The starting design is a 123-residue nanobody modelled against the serine/threonine-protein kinase mug51 of Schizosaccharomyces pombe, possibly just one domain of it.

Target sequence: MPALLKINKKKNGQTKIDRLFSKRRKTSLAIEKNHSKASMCTGQSPLNIISYNVPPLIVLRNKTIRNSIEVLVEEMFRDIQMRQQTNVLVAQCPRMIVETQLIGLFQSNYTSVAEELEQSIRTGDIRRLYLNRSDKFCGESCLILRPEFDKLFTYYLCKFKDQEHIYTLIFKLHKLLIENPLPSYTSEELKFNWEERRLLISMGFLILAGTDSYGISLPNLGIFTHILRNSRNDLSNYLKKRPYREVIESSLYNRNVSVACKKKNEAFFGWKFRLCDAIGAGLVDSFMTTCGRAFRLTKKGLEMKF

Starting design: EVQLVESGGGLVQPGGSLTLSCAASGFTFSYYMLAWYRQAPGKKRELVAGITYGGDTVYADSVKGRFTISRDNAKNSVYLQMNSLRAEDTAVYYCATDSGFSSSWYEGYFDYWGQGTLVTVSS

Modelled complex:
């Protein structure tokens, strides 16, 4: 039996019943149902060049979480570069993933991945970064590998090389984070005075998560969140206009997203990466049909303002 | 060469309105976040309003509800609509941008600044 058979739950929200017919497999946990319209796909699509850029899950399962993230980042940014060669956003974007992409990729298997991930954070191989802006991604976390993390600090050290007090502050922070990697820090563990911590918060390196709990961030996360926000808006707006707010995955691969967003030259990650994020953020449910995997906009996805 | 040129400053009575403009050149405008800062005599320069390349806005608490920042990517321009002006709004107003796609409004990230335009609010 299919191990990942998530029956789509229900239908046209409005109907008095939906009742109930052949659907049955639509319980509160499934929220799936007999969707003959979705199962009547042509099954044939143009050559799907983009599908070559998304690593299959089976390849990722044979790697440590650190190496899986490395492959995902490489493929995700290769895919966007192939489609957006002249787009400055790609060149300036920090090379990382949002944690919702891992949640959506591994789904029910995420619990064991999460345990390995936390261990890798404590070794310093992976760093969890938090978005702390008036951005709609407030509370989201991203994952960055140590080499890219160090590269970004080197950039800021170079940028402030002629401002000794700022340079020293950034240098001390980087050294501390490398020598004592923790998921979060108290003021005692950071060993900065209040004025220094306020400055690091204002510069975007620290986020105050509680009375004496600090998370780590970076000042240049804005472009990454911009790409992700546009991805979520585009998908939500597209699905709102579809029958039953559903779509077959293959139908998405040929869609031109730039027109729908009214933003020319905008960068978008490949559809499989976008769908992993949407699943992990709870914006869509996935389910299988006779024509392949399909997606339905959730209540959260319908109501989210991006 | 990156240039930012402010205009629209002047003398206005308390309660009046003024629109500041900043014309940008020498870069791909739509990829940059833009901000208005101001500096009153003897005071530190402070953020007034900012707008990201995605259109999200921030405002200083002292101007929230009175000032509106906007951008027109087709005209490579950013605007600050200032309503209900007060004497404490008197300052030189600066347009600034950051070439690094920062998600922080820390003044030190803004590499390019205009020359400033003076706004005086007095009766």
């Amino acid at each position: 039996m299919p191990a990942l058979l998530k029956i789509n739950k229900k239908k046209n929200g409005q109907t008095k019943i939906d009742r109930l017919f052949s659907k049955r497999r639509k319980t509160s946990l499934a929220i799936e149902k007999n969707h003959s319209k979705a199962s009547m796909c042509t099954g044939q699509s143009p050559l799907n060049i983009i599908s070559y850029n998304v690593p299959p899950l089976i390849v990722l399962r044979n790697k440590t979480i650190r190496n899986s993230i490395e492959v995902l980042v490489e493929e995700m940014f290769r895919d966007i570069q192939m489609r957006q060669q002249t787009n400055v956003l790609v060149a300036q974007c920090p090379r990382m993933i949002v944690e919702t992409q891992l949640i959506g990729l591994f789904q029910s298997n995420y619990t064991s991945v999460a345990e390995e991930l936390e261990q890798s954070i404590r070794t310093g191989d992976i760093r969890r970064l938090y978005l702390n802006r008036s951005d709609k991604f407030c509370g989201e976390s991203c994952l960055i590998l140590r080499p890219e993390f160090d590269k970004l600090f080197t950039y800021y050290l170079c940028k402030f090389k002629d401002q000794e007090h700022i340079y020293t502050l950034i240098f001390k922070l980087h050294k501390l984070l490398i020598e004592n990697p923790l998921p979060s820090y108290t003021s005692e563990e950071l060993k900065f005075n209040w004025e220094e911590r306020r400055l690091l918060i204002s510069m975007g390196f620290l986020i105050l998560a509680g009375t004496d709990s600090y998370g780590i961030s970076l000042p240049n996360l804005g472009i990454f969140t911009h790409i992700l926000r546009n991805s979520r808006n585009d998908l939500s707006n597209y699905l709102k206009k579809r029958p039953y707010r559903e779509v077959i995955e293959s139908s998405l691969y040929n869609r031109n997203v730039s027109v729908a967003c009214k933003k020319k030259n905008e960068a978008f990650f490949g559809w499989k990466f976008r769908l992993c994020d949407a699943i992990g953020a709870g914006l869509v449910d996935s389910f299988m049909t006779t024509c392949g995997r399909a997606f339905r906009l959730t209540k959260k996805g319908l109501e989210m303002k991006f | 060469e990156v240039q930012l040129v402010e205009s629209g400053g002047g003398l206005v009575q308390p309660g009046g309105s003024l629109t500041l403009s900043c014309a940008a050149s020498g870069f791909t405008f739509s990829y940059y976040m833009l901000a208005w800062y101001r500096q009153a005599p003897g005071k530190k320069r402070e953020l007034v309003a900012g707008i990201t390349y995605g259109g999200d806005t921030v405002y200083a608490d002292s101007v929230k509800g009175r000032f509106t920042i906007s951008r027109d990517n087709a005209k490579n321009s950013v605007y600050l609509q200032m309503n209900s002006l007060r004497a404490e709004d008197t300052a030189v107003y600066y347009c600034a941008t950051d070439s690094g796609f920062s998600s922080s409004w820390y003044e030190g990230y803004f590499d390019y600044w205009g020359q400033g335009t003076l706004v005086t609010v007095s009766s």

All structures and effects described here are computed predictions, plausible but untested by experiment. Each chain is numbered sequentially.

The binder's CDR3 supplies much of the interface. Its Phe101 rests on target Val88, Leu89, Gln92 and Ile223, while its Tyr106 and Tyr109 share a largely hydrophobic patch around target Phe160 and Met203. From CDR1, Tyr31 meets target Leu89. From CDR2, Tyr53 lies against target Gly222, Ile223 and His226, and Asp56 forms a salt bridge with target Arg229. All mutations are in the binder, and each design is compared with the template, the best design so far.

Let's talk about Ser104Asp, which replaces a serine hydrogen-bonded to the backbone of target Ser202. It is predicted to hurt binding severely, and the template stays. No reliable pose emerges, so we can only infer that a carboxylate is poorly suited to this stretch of target backbone.

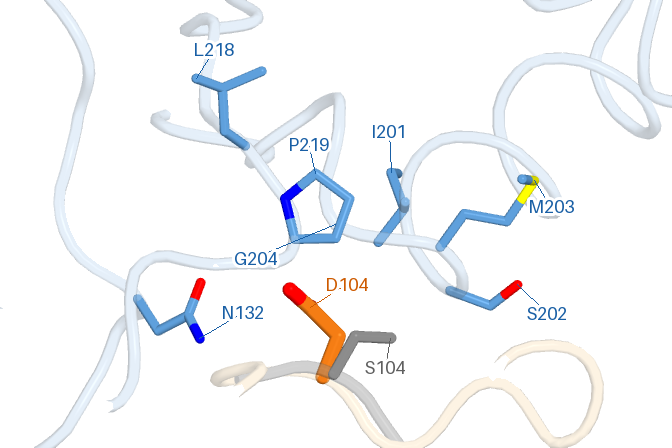
Ser104Asp near target Ser202, Met203 and Gly204, with the old side chain gray, the new one orange and target residues blue. Only one of the repeated predictions is pictured each time, with dashes for its possible hydrogen bonds; a bond that most other predictions lack is treated as absent in the text.

In Ser30Arg/Ser99Leu/Ser104Thr, only Ser104 starts with a stable partner, target Ser202. The combination is expected to leave affinity about the same and is not kept. The binder shifts, with Thr104 retaining the hydrogen bond and touching target Met203. Arg30 lies against target Lys264, where repulsion may offset the added packing.

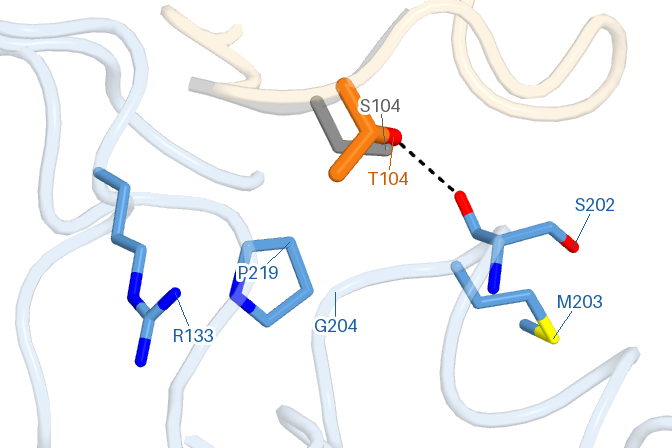
Ser104Thr beside target Ser202 and Met203.

Thr28Glu/Leu34Met/Tyr112Leu changes CDR1 and CDR3 residues that have no lasting hold on the target. Per the model, it probably enhances recognition, and it becomes the template. Glu28 grazes target Asn265, and binder Tyr31 now packs there too, while Met34 and Leu112 stay off the interface. Better seating of CDR1 may explain the gain, but no single mutation can be credited.

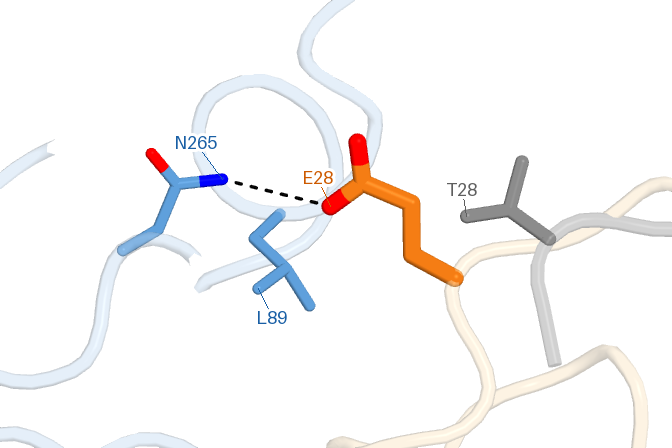
Thr28Glu with target Leu89 and Asn265.

Thr52His/Ala60Met/Ser99Leu/Ser104His replaces the serine bonded to target Ser202, along with residues that lack steady partners. Computationally, this design binds comparably to the template, which stays. His104 lies on target Met203 and Gly204, and binder Ser102 gains hydrogen bonds to target Tyr156 and Asn220. Binder Ser103, however, loses its bonds to target Pro219 and Gly222, so the changes may cancel.

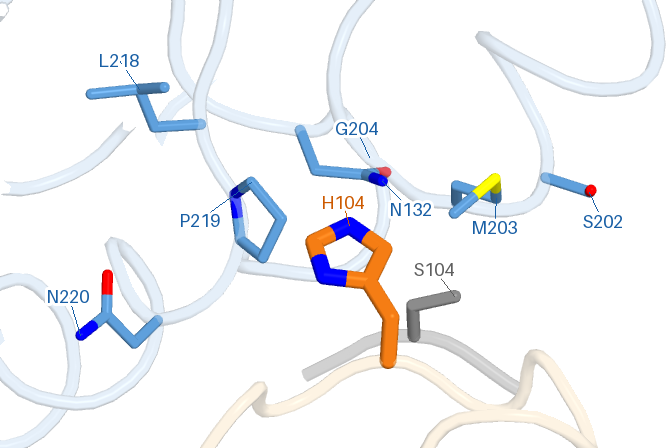
Ser104His among target Met203, Gly204 and Pro219.

Through Ser30Arg/Ala60Met/Ser99Leu/Ser103Asp/Ser104His, the binder gives up both Ser103, bonded to target Pro219 and Gly222, and Ser104, bonded to target Ser202. Its Ser30 only brushes target Lys264. Predicted affinity falls, and the design is dropped. Arg30 pairs with target Glu266 and His104 bonds to target Pro219, but Asp103 lacks the serine's hydrogen bonds and binder Tyr53 leaves target Ile223. The losses may outweigh the gains.

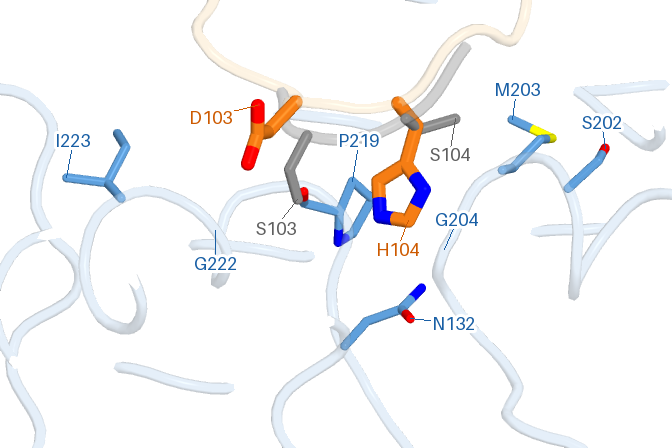
Ser103Asp/Ser104His with target Met203, Pro219, Gly222 and Ile223.

Ser99Leu/Ser103Asp changes the unengaged Ser99 and the serine that holds target Pro219 and Gly222. After these mutations, the binder is predicted to bind more loosely, so the template stands. Asp103 keeps the backbone bond to target Pro219 and trades the Gly222 bond for one to Asn132. Binder Tyr53 and Phe101 lose target Ile223 and Val88, respectively, suggesting a cost in aromatic packing.

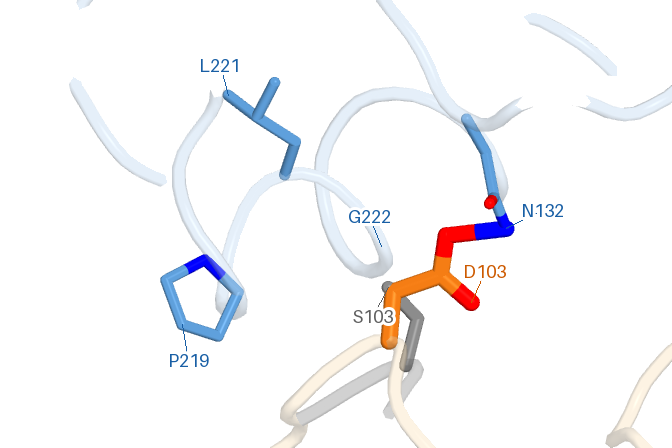
Ser103Asp near target Asn132, Pro219 and Gly222.

Consider Ser104Thr alone, which adds a methyl group to the binder side chain that bonds to target Ser202. It probably hurts binding in the model and is set aside. The hydrogen bond survives and Thr104 touches target Ala3 and Met203, but the binder moves, separating its Phe101 from target Val88. A branch so near the backbone may be awkward here.

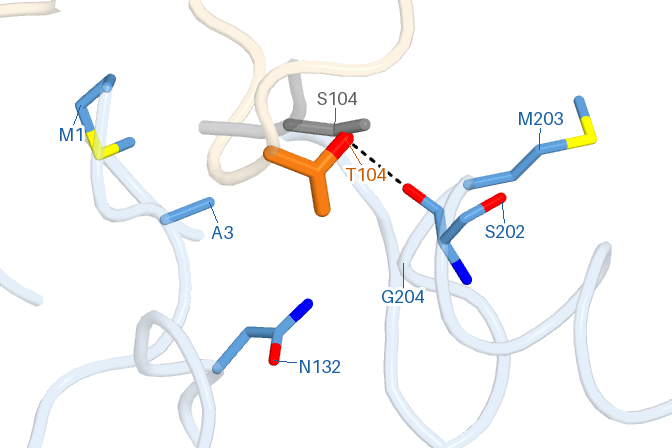
Ser104Thr with target Ala3, Ser202 and Met203.

Ala60Met/Ser103Asp/Ser104His alters a framework residue outside the interface and the serines bonded to target Pro219, Gly222 and Ser202. It is expected to raise affinity, and this design becomes the template. Asp103 hydrogen-bonds to the backbone of target Ile223, His104 covers target Met203, Gly204 and Pro219, and binder Ser102 bonds to target Tyr156. Met60 finds no partner.

Asp103 and His104 may suit each other, though neither is tested alone. Notice that the same mutations fare worse when Ser30Arg/Ser99Leu accompanies them: context matters.

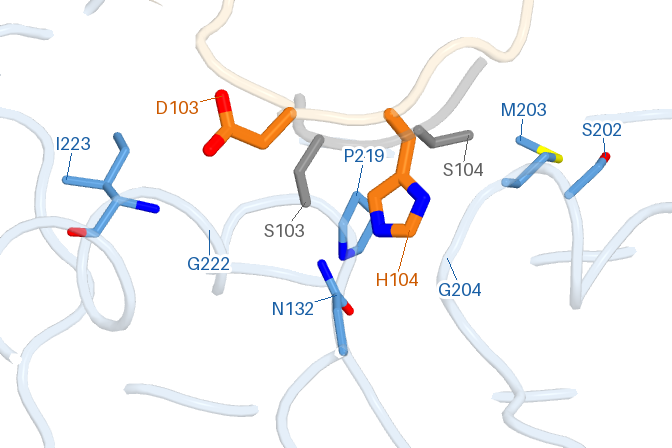
Ser103Asp/Ser104His beside target Met203, Gly204, Pro219 and Ile223.

His104Thr removes the ring lying across target Met203, Gly204 and Pro219. Per the model, it probably impairs recognition, so histidine stays. Threonine reaches only Met203, the binder repositions, and its Glu28 loses a salt bridge that the template makes with target Lys264. The broad imidazole seems to fit this surface better than a short, branched side chain.

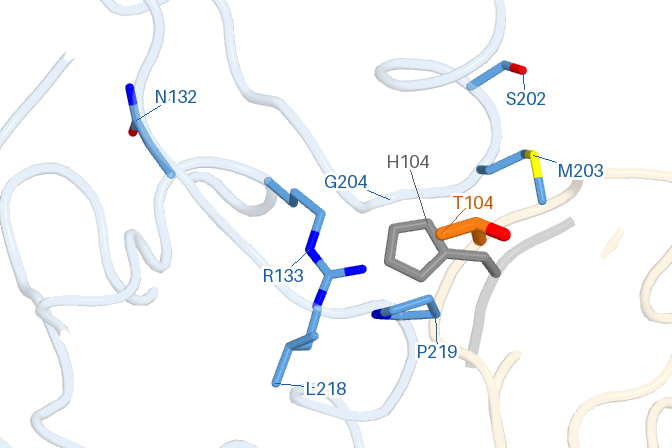
His104Thr near target Met203, Gly204 and Pro219.

Ser30Arg lengthens a residue in light contact with target Lys264 and Asn265. Computationally, the design binds much like the template and is not adopted. Arg30 presses against the like-charged Lys264, which loses binder Glu28 and Tyr31. A new salt bridge from binder Asp56 to target Lys136 may compensate.

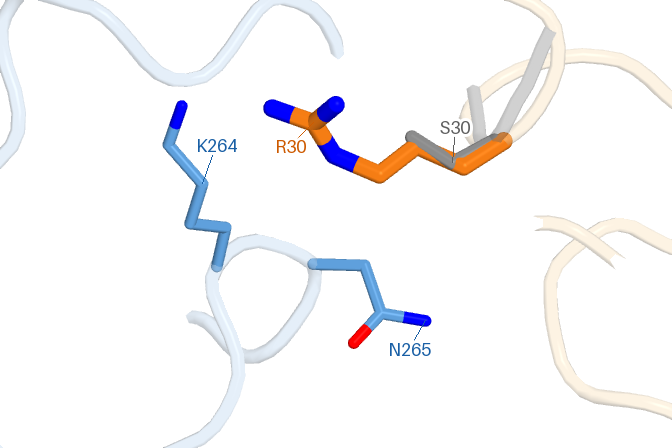
Ser30Arg beside target Lys264 and Asn265.

With Thr52His/Ser99Leu, we modify a threonine without a stable contact and a serine that skims target Met1. Predicted affinity holds steady, and the template is unchanged. His52 packs against target His226, while Leu99 engages nothing. Binder Tyr53 loses target Ile223 and binder Tyr106 loses target Phe160, perhaps balancing the gain.

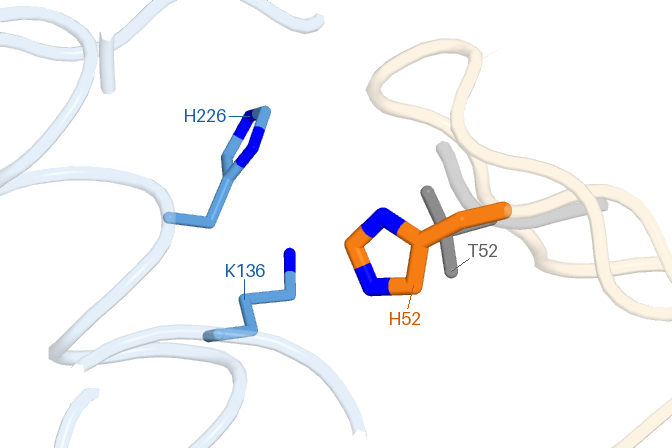
Thr52His with target Lys136 and His226.

Tyr106Ile replaces the aromatic ring seated on target Phe160, Leu199 and Met203. After this mutation, the binder is expected to bind far more loosely, and tyrosine is retained. Isoleucine touches only target Ser202 and Met203, and the binder settles differently. Hydrophobicity alone is apparently insufficient: spanning this patch seems to require the ring's reach.

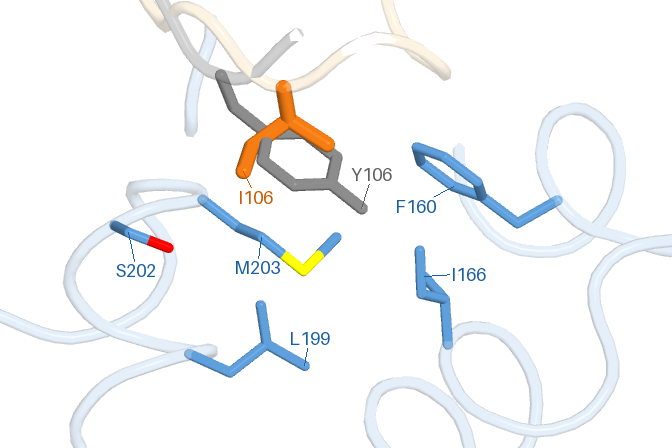
Tyr106Ile among target Phe160, Leu199 and Met203.

Let's look at Thr52His by itself, again replacing a threonine with no regular partner. It is predicted to help binding slightly, and the design becomes the template. His52 only grazes target His226, and binder Tyr53 loses target Ile223, so the contacts do not readily explain the gain. Comparison with Thr52His/Ser99Leu suggests that Leu99 carries a small cost.

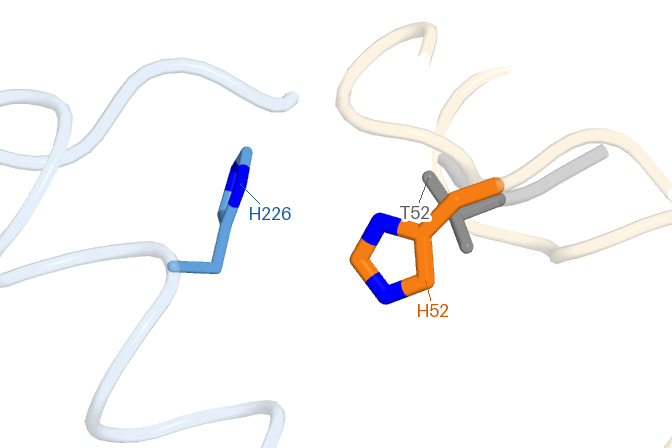
Thr52His beside target His226.

Tyr53Ser shrinks a residue that packs against target Leu89 and His226 and bonds through its backbone to target Asn265. It is expected to lower affinity sharply and is not kept. Serine retains just a glancing contact with His226, and binder Glu28 loses its salt bridge to target Lys264. The ring probably both fills space and steadies the neighboring CDR1.

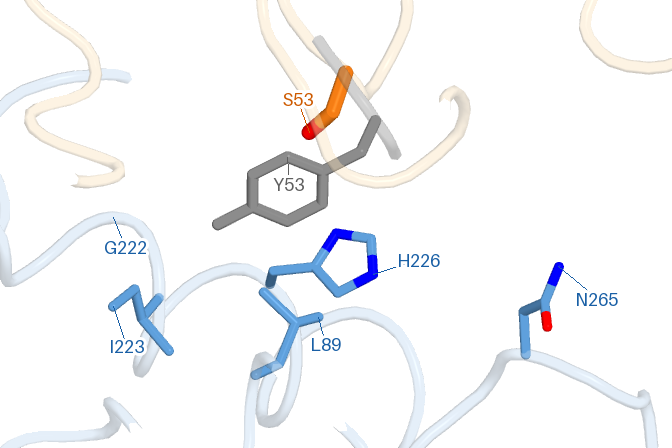
Tyr53Ser with target Leu89, His226 and Asn265.

The best design overall carries Thr28Glu/Leu34Met/Thr52His/Ala60Met/Ser103Asp/Ser104His/Tyr112Leu. It is predicted to bind far better than the starting design, with a confidently modelled interface.

Final design: EVQLVESGGGLVQPGGSLTLSCAASGFEFSYYMMAWYRQAPGKKRELVAGIHYGGDTVYMDSVKGRFTISRDNAKNSVYLQMNSLRAEDTAVYYCATDSGFSDHWYEGYFDLWGQGTLVTVSS

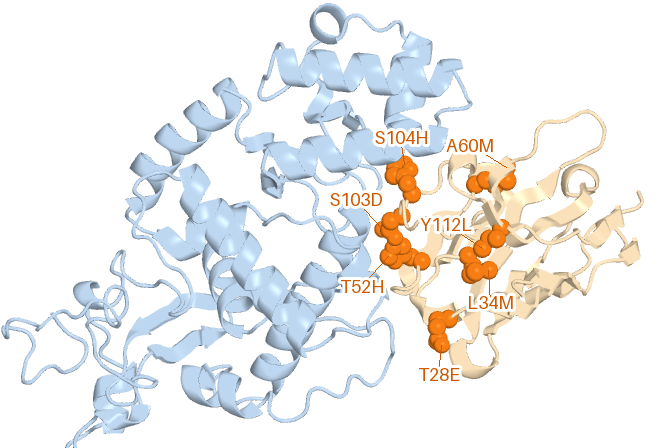
The final complex, with the target pale blue, the binder pale orange and the mutated side chains as orange spheres.

For this target, the predictions favor aromatic side chains on the hydrophobic patches. Binder Tyr31, Tyr53 and Phe101 gather around target Leu89, while binder Tyr106 and Tyr109 cover the surface around target Met203. The evidence is strongest for Tyr53 and Tyr106, the rings actually tested. In CDR3, the predictions favor His104 on target Met203 and Gly204, accompanied by Asp103 at the backbone of target Ile223 and Ser102 at target Tyr156 and Asn220. Acidic binder residues Glu28 and Asp56 complete the modelled interface by pairing with target Lys264 and Arg229.

The predictions argue against trading the binder's rings at 53 or 106 for smaller side chains, against aspartate and probably threonine at 104, and against assuming that Asp103 helps in every background. They give no reason to add arginine at 30 or leucine at 99.